The target is a LysR family transcriptional regulator from Lactobacillus, possibly a single domain of the full protein. Its binding site is mostly helical, with a loop alongside, and mixes hydrophobic, polar and charged side chains.

Target sequence: MNFKQLNYFLVVAEEGQITSAAKRLFVGQPALSYQLKQLEEELGAKLFIRQPYGIELTEAGKKLRDYAGQILTLAKNVQTEITELDRGDSFCGHDRHGRRGSGQSQRDRDQ

The binder is a nanobody, numbered sequentially along its chain rather than by an antibody scheme.

Starting sequence: QVQLQESGGGLVQAGGSLRLSCAASGNISIFDAMGWYRQAPGKEREFVAAILILDITHYADSVKGRFTISRDNAKNTVYLQMNSLKPEDTAVYYCASGGGSYWGQGTQVTVSS

This is the structural model for those sequences.
Amino acid sequence: MNFKQLNYFLVVAEEGQITSAAKRLFVGQPALSYQLKQLEEELGAKLFIRQPYGIELTEAGKKLRDYAGQILTLAKNVQTEITELDRGDSFCGHDRHGRRGSGQSQRDRDQ
Amino acid sequence: QVQLQESGGGLVQAGGSLRLSCAASGNISIFDAMGWYRQAPGKEREFVAAILILDITHYADSVKGRFTISRDNAKNTVYLQMNSLKPEDTAVYYCASGGGSYWGQGTQVTVSS
Repeated sequence: MNFKQLNYFLVVAEEGQITSAAKRLFVGQPALSYQLKQLEEELGAKLFIRQPYGIELTEAGKKLRDYAGQILTLAKNVQTEITELDRGDSFCGHDRHGRRGSGQSQRDRDQ
Repeated sequence: QVQLQESGGGLVQAGGSLRLSCAASGNISIFDAMGWYRQAPGKEREFVAAILILDITHYADSVKGRFTISRDNAKNTVYLQMNSLKPEDTAVYYCASGGGSYWGQGTQVTVSS
């Protein structure tokens, strides 16, 4: 399980269709489908349900969506904070609770 | 809505370098990818490079090793560093988001021999 697979999963979950998700991610649909299949095999569970109007999340998929959003947001925040330290322009203000971010990532992903 | 503005195009001799910029405005999810396409006269647009969350990148084979895509999230800006330019890189370069749902106006890159 890796960050690329989690990103692909979240975009597919939001789009509800593989074709539109593949376009959004600038990847071929076969490459996207392959990575999601590898993720399902590793987790030992189906994450999507095929429907007439597209795809939906299984219960396992709903759980993964919540955790994957948090994982990617934390990874992004850590990357940003370390990069700002290396550039010498971080900590111009207070650093009281910035590691959780403002929570906007969770709300934005659910939209 | 998302608005994209490219800059940095121009005329350069073969073997030279250019850096394109794409300033984005509007609501862009941190999970969305940003990318570059190019279109030479009389040809269809072709994929050049994309950058995803955590700076995961994809490149067309024709530009691997010569072009580098990067992003400054604080400025909401994506860059395309183009090195070792060849005449066949001559095209209008378009910044794109949402898999081509949003496009910039394009910036001309011309590589003279």

Nothing here is measured: all structures and outcomes are predictions. Each mutant is built on and compared with the best design so far, called the incumbent.

## Position 56

What does lysine in place of the nanobody's Ile56 do? The mutation is computed to be strongly unfavorable. Ile56, in CDR2, rests against the target's Phe3 and Lys4, whereas the mutant cannot be placed reliably. Trading a hydrophobic contact for a positive charge beside Lys4 is a plausible cause.

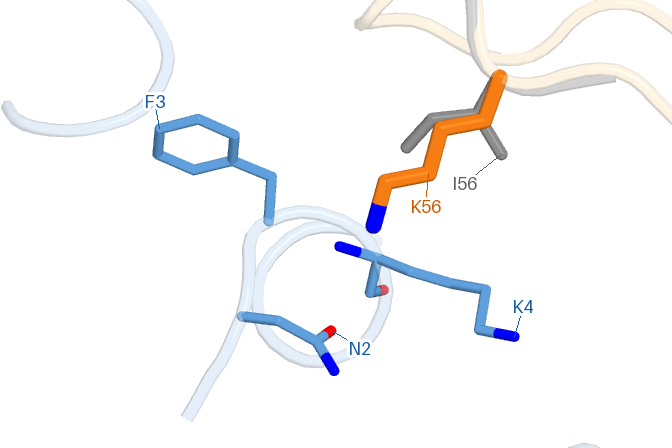
Lys56 laid onto the incumbent's pose near Phe3 and Lys4, with the old side chain gray, the new one orange and target residues blue. In every panel, a dashed line is a polar contact in that particular model; the discussion ignores those that don't recur across predictions.

## Positions 31, 54 and 99

What about tyrosine in place of both Phe31 and Leu54, with leucine in place of Gly99? This is computed to be very unfavorable. Phe31, in CDR1, contacts the target's Leu10 and Leu72 and hydrogen-bonds to Asn7 through its backbone. Leu54, in CDR2, meets the target's Phe3, Ala75 and Lys76, while Gly99, in CDR3, grazes Lys23, Arg24 and Phe26. The mutant's pose is uncertain, so no single mutation can be blamed.

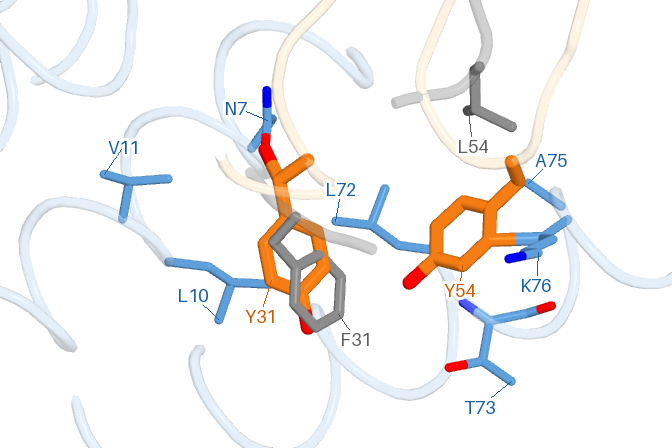
Tyr31 and Tyr54 with the target's Asn7, Leu10, Leu72, Ala75 and Lys76.

## Positions 96 and 99

How does CDR3 fare with isoleucine in place of Ala96 and tryptophan in place of Gly99? The pair is computed to be strongly unfavorable, and no dependable pose emerges. Both original residues are small and lie by the target's Phe26, so the added bulk may crowd that ring.

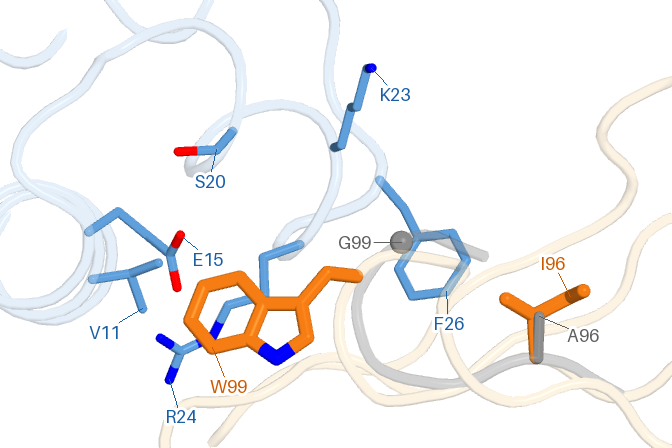
Ile96 and Trp99 laid onto the incumbent's pose near the target's Lys23, Arg24 and Phe26.

## Positions 52 and 96

And histidine in place of Leu52, with leucine in place of Ala96? Together they are computed to be unfavorable. Leu52, in CDR2, only brushes the target's Asn7, Tyr8 and Leu25, while histidine settles against Leu25. Leu96 keeps the contact with Phe26, and the nanobody's Ile53 gains one with the target's Lys76. These contacts do not explain the decline.

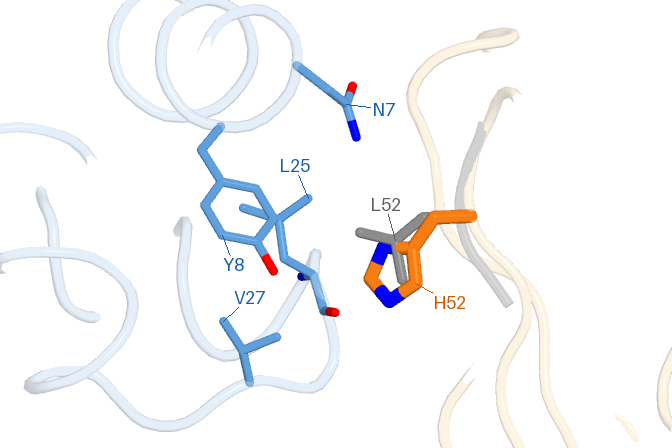
His52 beside the target's Asn7, Tyr8 and Leu25.

## Positions 31 and 54

What follows from asparagine in place of Phe31 and arginine in place of Leu54? The effect is computed to be heavily unfavorable, with the pose left unresolved. Two hydrophobic side chains become polar, and arginine could bring its charge close to the target's Lys76. Either might contribute.

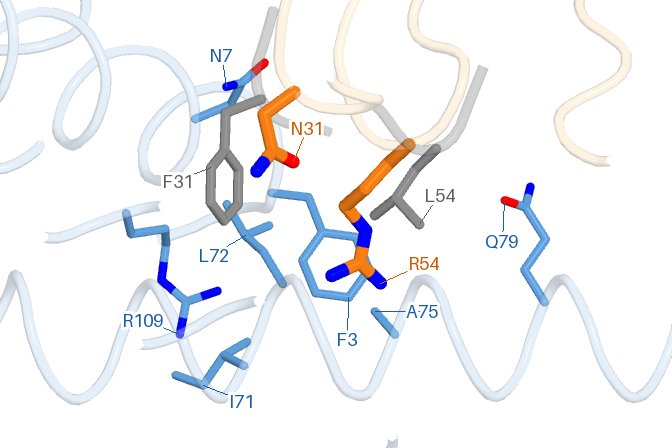
Asn31 and Arg54 laid onto the incumbent's pose near the target's Phe3, Asn7, Leu72 and Ala75.

## Position 99

What does tyrosine in place of Gly99 do alone? It is computed to be unfavorable. Glycine's faint contacts with the target's Lys23, Arg24 and Phe26 give way to an uncertain pose. The aromatic ring apparently suits this spot poorly, though the reason is unclear.

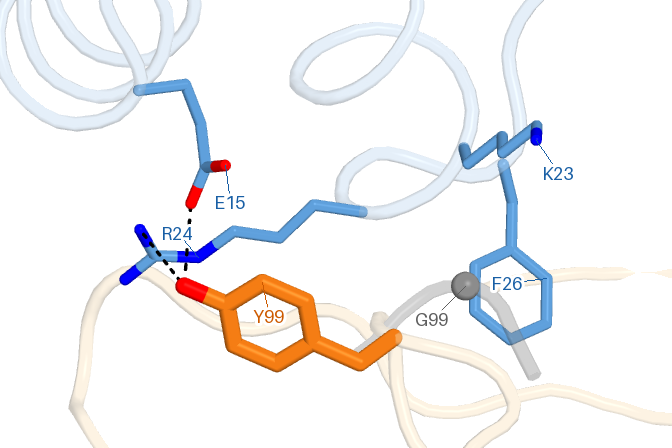
Tyr99 near the target's Glu15, Lys23, Arg24 and Phe26.

## Positions 31, 33 and 50

How about histidine in place of Phe31, with aspartate in place of both Ala33 and Ala50? The trio is computed to be sharply unfavorable and yields no trustworthy pose. Both alanines, one in CDR1 and one in CDR2, touch the target's Phe26, and Ala33 also meets Leu25. Burying carboxylates against such hydrophobic groups is probably costly, although His31 may share the blame.

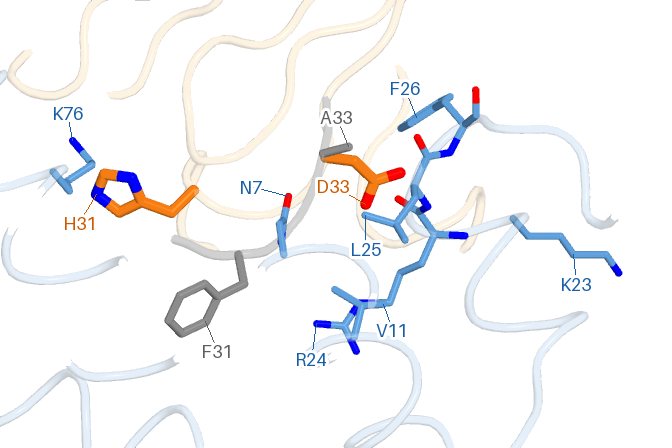
His31 and Asp33 laid onto the incumbent's pose near the target's Asn7, Arg24, Leu25 and Phe26.

## Positions 54 and 99

What happens with aspartate in place of Leu54 and methionine in place of Gly99? This mutant is computed to be very unfavorable, and its position on the target is unsettled. Aspartate might pair with the target's Lys76, but it also puts a charge where leucine meets Phe3 and Ala75. Methionine's role cannot be separated out.

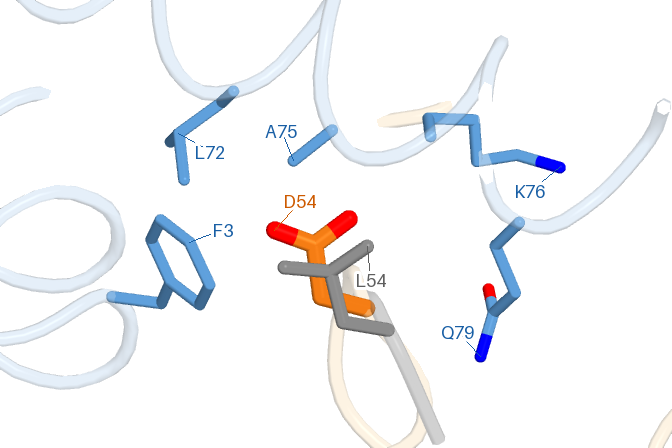
Asp54 laid onto the incumbent's pose near the target's Phe3, Ala75 and Lys76.

## Positions 52 and 99

What of valine in place of Leu52 and aspartate in place of Gly99? The combination is computed to be strongly unfavorable. Both original residues touch the target only lightly, and the mutant lacks a reliable pose, so contacts offer little explanation. An acid near the target's Lys23 and Arg24 evidently does not guarantee a gain.

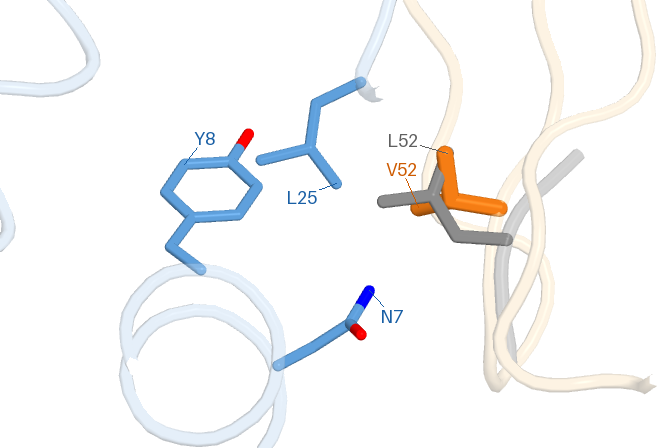
Val52 with the target's Asn7, Tyr8 and Leu25.

## Positions 32 and 54

How does the design respond to valine in place of Asp32 and isoleucine in place of Leu54? The change is computed to be unfavorable by a wide margin, leaving the pose in doubt. Asp32, in CDR1, forms a salt bridge with the target's Arg24 that valine cannot make. That loss is a likely cause, though isoleucine's different branching could also matter.

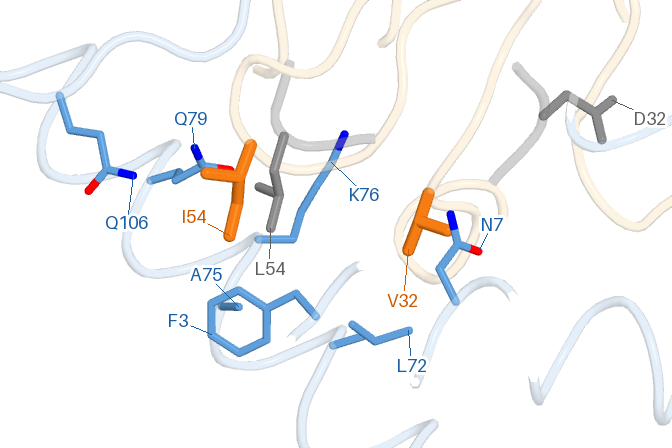
Val32 and Ile54, shown with the target's Phe3, Asn7, Ala75 and Lys76.

## Positions 31, 54 and 99 again

What comes of tyrosine in place of Phe31, valine in place of Leu54 and arginine in place of Gly99? The set is computed to be unfavorable. It alters both residues that meet the target's Leu10, Leu72, Phe3 and Ala75 on this side and adds a charge near Arg24. Without a credible pose, the individual effects remain unknown.

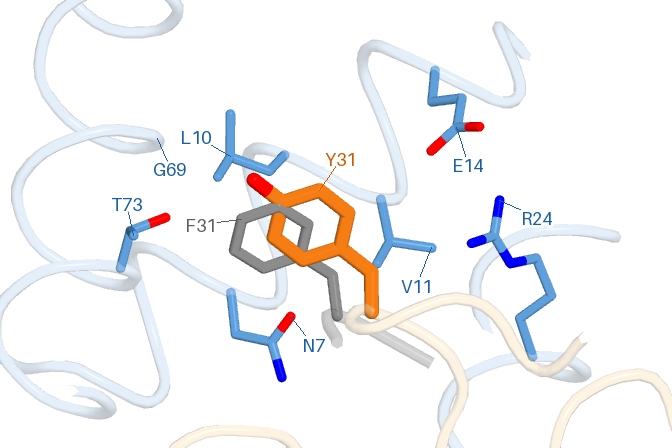
Tyr31 near the target's Asn7, Leu10 and Val11.

## Positions 52 and 53

What if CDR2 takes tyrosine in place of Leu52 and arginine in place of Ile53? The result is computed to be strongly unfavorable, again without a clear pose. Ile53 lies against the target's Asn7 and Leu72, where a long, charged side chain may fit badly. Tyrosine could add crowding near Tyr8 and Leu25.

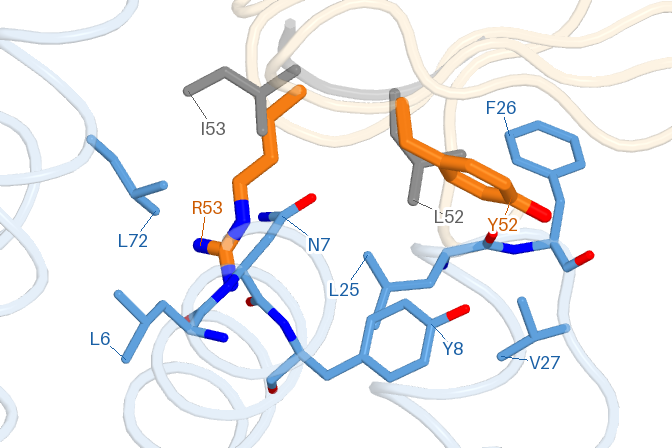
Tyr52 and Arg53 laid onto the incumbent's pose near the target's Asn7, Tyr8, Leu25 and Leu72.

## Positions 31 and 101

How about leucine in place of Phe31 and glycine in place of Ser101? This pair is computed to be favorable, and the mutant becomes the incumbent. Leu31 keeps the contact with the target's Leu10 and adds Val11, giving up Leu72 and the backbone hydrogen bond to Asn7. A smaller hydrophobic side chain may sit more easily here. Position 101, in CDR3, has no lasting target contact before or after, but glycine could affect the loop's shape, so the credit stays with the pair.

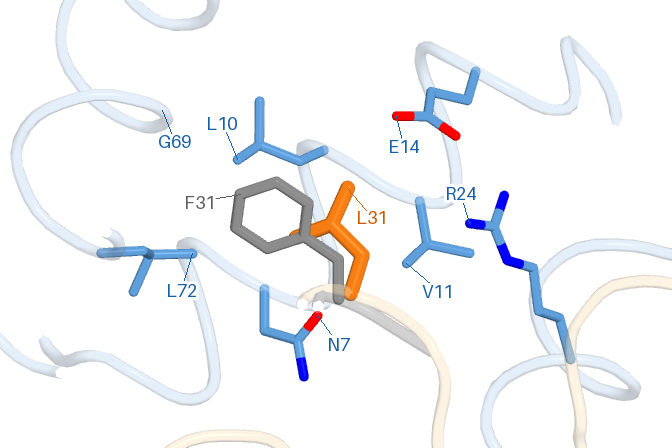
Leu31 with the target's Asn7, Leu10, Val11 and Leu72.

## Positions 33 and 52

What do tyrosine in place of Ala33 and valine in place of Leu52 do? They are computed to be very unfavorable. Tyr33 hydrogen-bonds to the target's Asn7 and touches Val11, Arg24 and Leu25, but loses alanine's contact with Phe26. Val52 stays marginal. The pose shifts: the nanobody's Asp32 swaps the target's Arg24 for Lys76, and Leu31 leaves Leu10. The large ring may gain its contacts by displacing the rest of the binder.

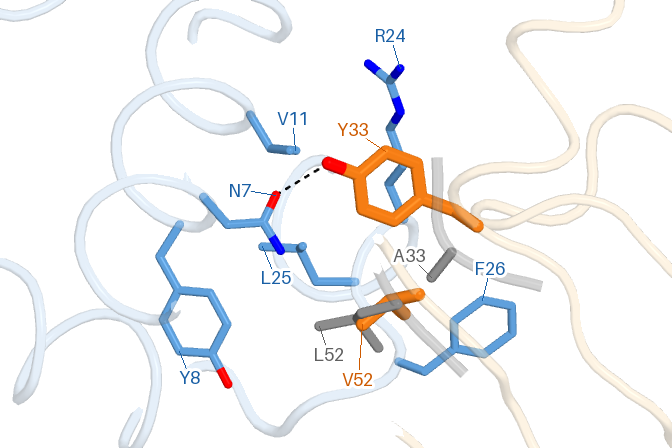
Tyr33 and Val52 among the target's Asn7, Val11, Arg24, Leu25 and Phe26.

## Position 53

What is the effect of phenylalanine in place of Ile53? It is computed to be unfavorable. The ring keeps the contact with the target's Leu72 but trades Asn7 for Lys76. Since nothing else is mutated, this suggests that a compact aliphatic side chain fits better between Asn7 and Leu72.

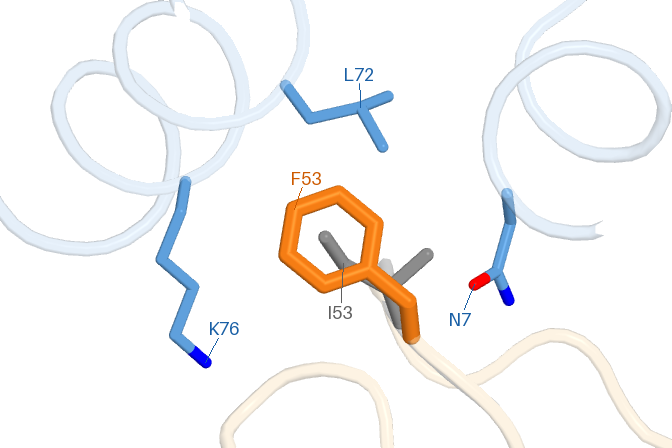
Phe53 with the target's Asn7, Leu72 and Lys76.

## Position 99 again

What about arginine in place of Gly99 by itself? The mutation is computed to be favorable and is carried forward. Where glycine only skims the target's Arg24, arginine lies along it and forms a salt bridge with Glu14. That pairing seems to outweigh the like charge on Arg24 and the loss of contact between the nanobody's Ala33 and the target's Leu25. The earlier setback involving Arg99 had different residues at positions 31, 54 and 101, which may explain the contrast.

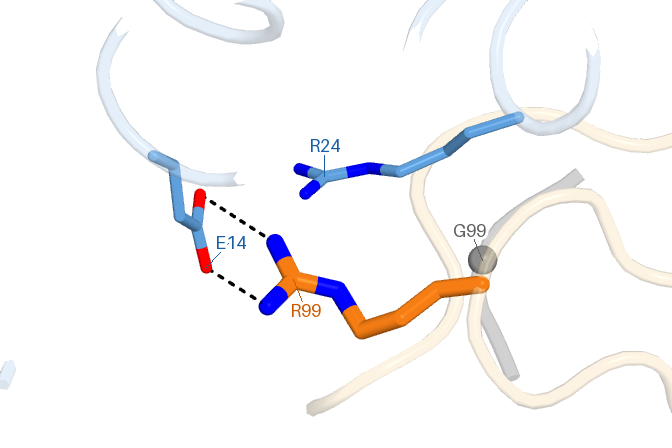
Arg99 with the target's Glu14 and Arg24.

## Positions 54, 55 and 56

How does CDR2 take alanine in place of Leu54, asparagine in place of Asp55 and valine in place of Ile56? The three are computed to be favorable, giving a new incumbent. Ala54 keeps the target's Phe3, lets go of Ala75 and Lys76, and gains a backbone hydrogen bond to Gln79. Asn55 meets Gln79 more fully than aspartate does, and Val56 retains Phe3 and Lys4.

Nearby, the nanobody's Leu52 now rests on the target's Asn7, and Ile53 exchanges its packing there for a backbone hydrogen bond. Smaller side chains may let the loop sit closer, although no mutation is isolated. The gain comes despite framework Lys75 approaching the target's like-charged Arg87.

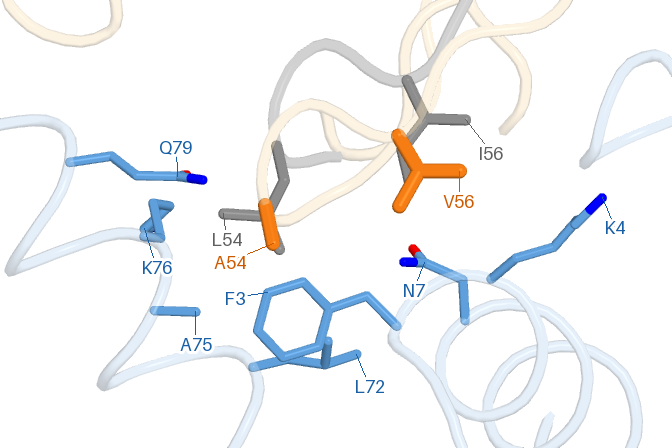
Ala54 and Val56 near the target's Phe3, Lys4 and Gln79.

## Position 34

What does tyrosine in place of Met34 bring? It is computed to be strongly unfavorable. Either side chain at this CDR1 position scarcely reaches the target's Phe26, but the salt bridge from Asp32 to the target's Arg24 disappears, and the nanobody's Ile53 picks up Lys76. Position 34 usually points into a nanobody's core, so tyrosine may distort the loop from within.

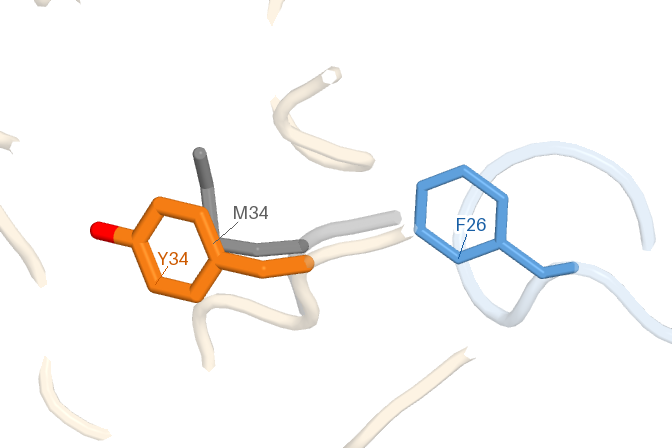
Tyr34 and the target's Phe26.

## Positions 33, 96 and 98

What results from phenylalanine in place of Ala33, isoleucine in place of Ala96 and methionine in place of Gly98? This is computed to be heavily unfavorable. Phe33 meets the target's Val11 instead of Phe26, and Ile96 loses alanine's light touch on Phe26. Met98, in CDR3, improves on glycine's faint contacts, reaching Phe26 and making a backbone hydrogen bond to Arg24. However, Arg24 loses its salt bridge with the nanobody's Asp32 and its packing with Arg99. The combined bulk probably disrupts this corner.

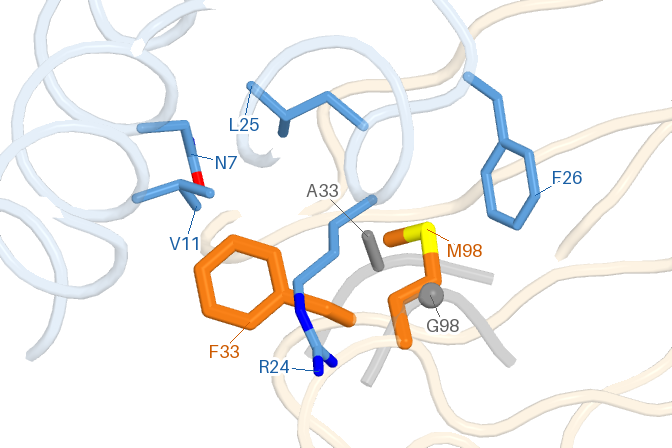
Phe33 and Met98 near the target's Val11, Arg24 and Phe26.

## The resulting design

The best design overall carries Leu31, Ala54, Asn55, Val56, Arg99 and Gly101. It is computed to be far more favorable than the start, with a confidently predicted interface.

Final sequence: QVQLQESGGGLVQAGGSLRLSCAASGNISILDAMGWYRQAPGKEREFVAAILIANVTHYADSVKGRFTISRDNAKNTVYLQMNSLKPEDTAVYYCASGRGGYWGQGTQVTVSS

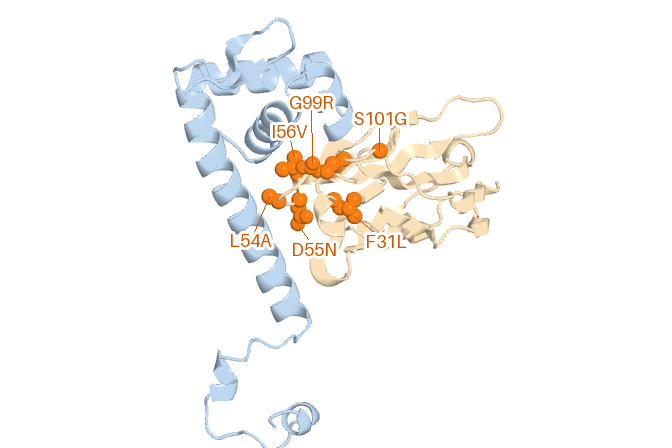
The final complex, with the target pale blue, the binder pale orange and side chains that differ from the start as orange spheres.

## What the target wants

The predictions favor surrounding the target's Phe26 with the nanobody's small Ala33 and Ala50 and its framework aromatics Tyr37 and Phe47. They also favor an acid at position 32 for the target's Arg24 and arginine at 99 to reach Glu14. Framework Asp72 adds a salt bridge to the target's Arg87.

In CDR2, they favor compact, uncharged residues. Leu52 lies against the target's Asn7, Tyr8 and Leu25, Ile53 against Leu72, and Ala54 and Val56 against Phe3. Asn55 meets Gln79, and the loop's backbone hydrogen-bonds to Asn7 and Gln79. Leucine at 31 is favored too, though tested only with Gly101.

Single mutations argue against lysine at 56, phenylalanine at 53 and tyrosine at 34 or 99. Combined mutations suggest, less certainly, avoiding bulk at 33 and 96, acids beside the target's Phe26, and anything that breaks the salt bridge from Asp32 to the target's Arg24.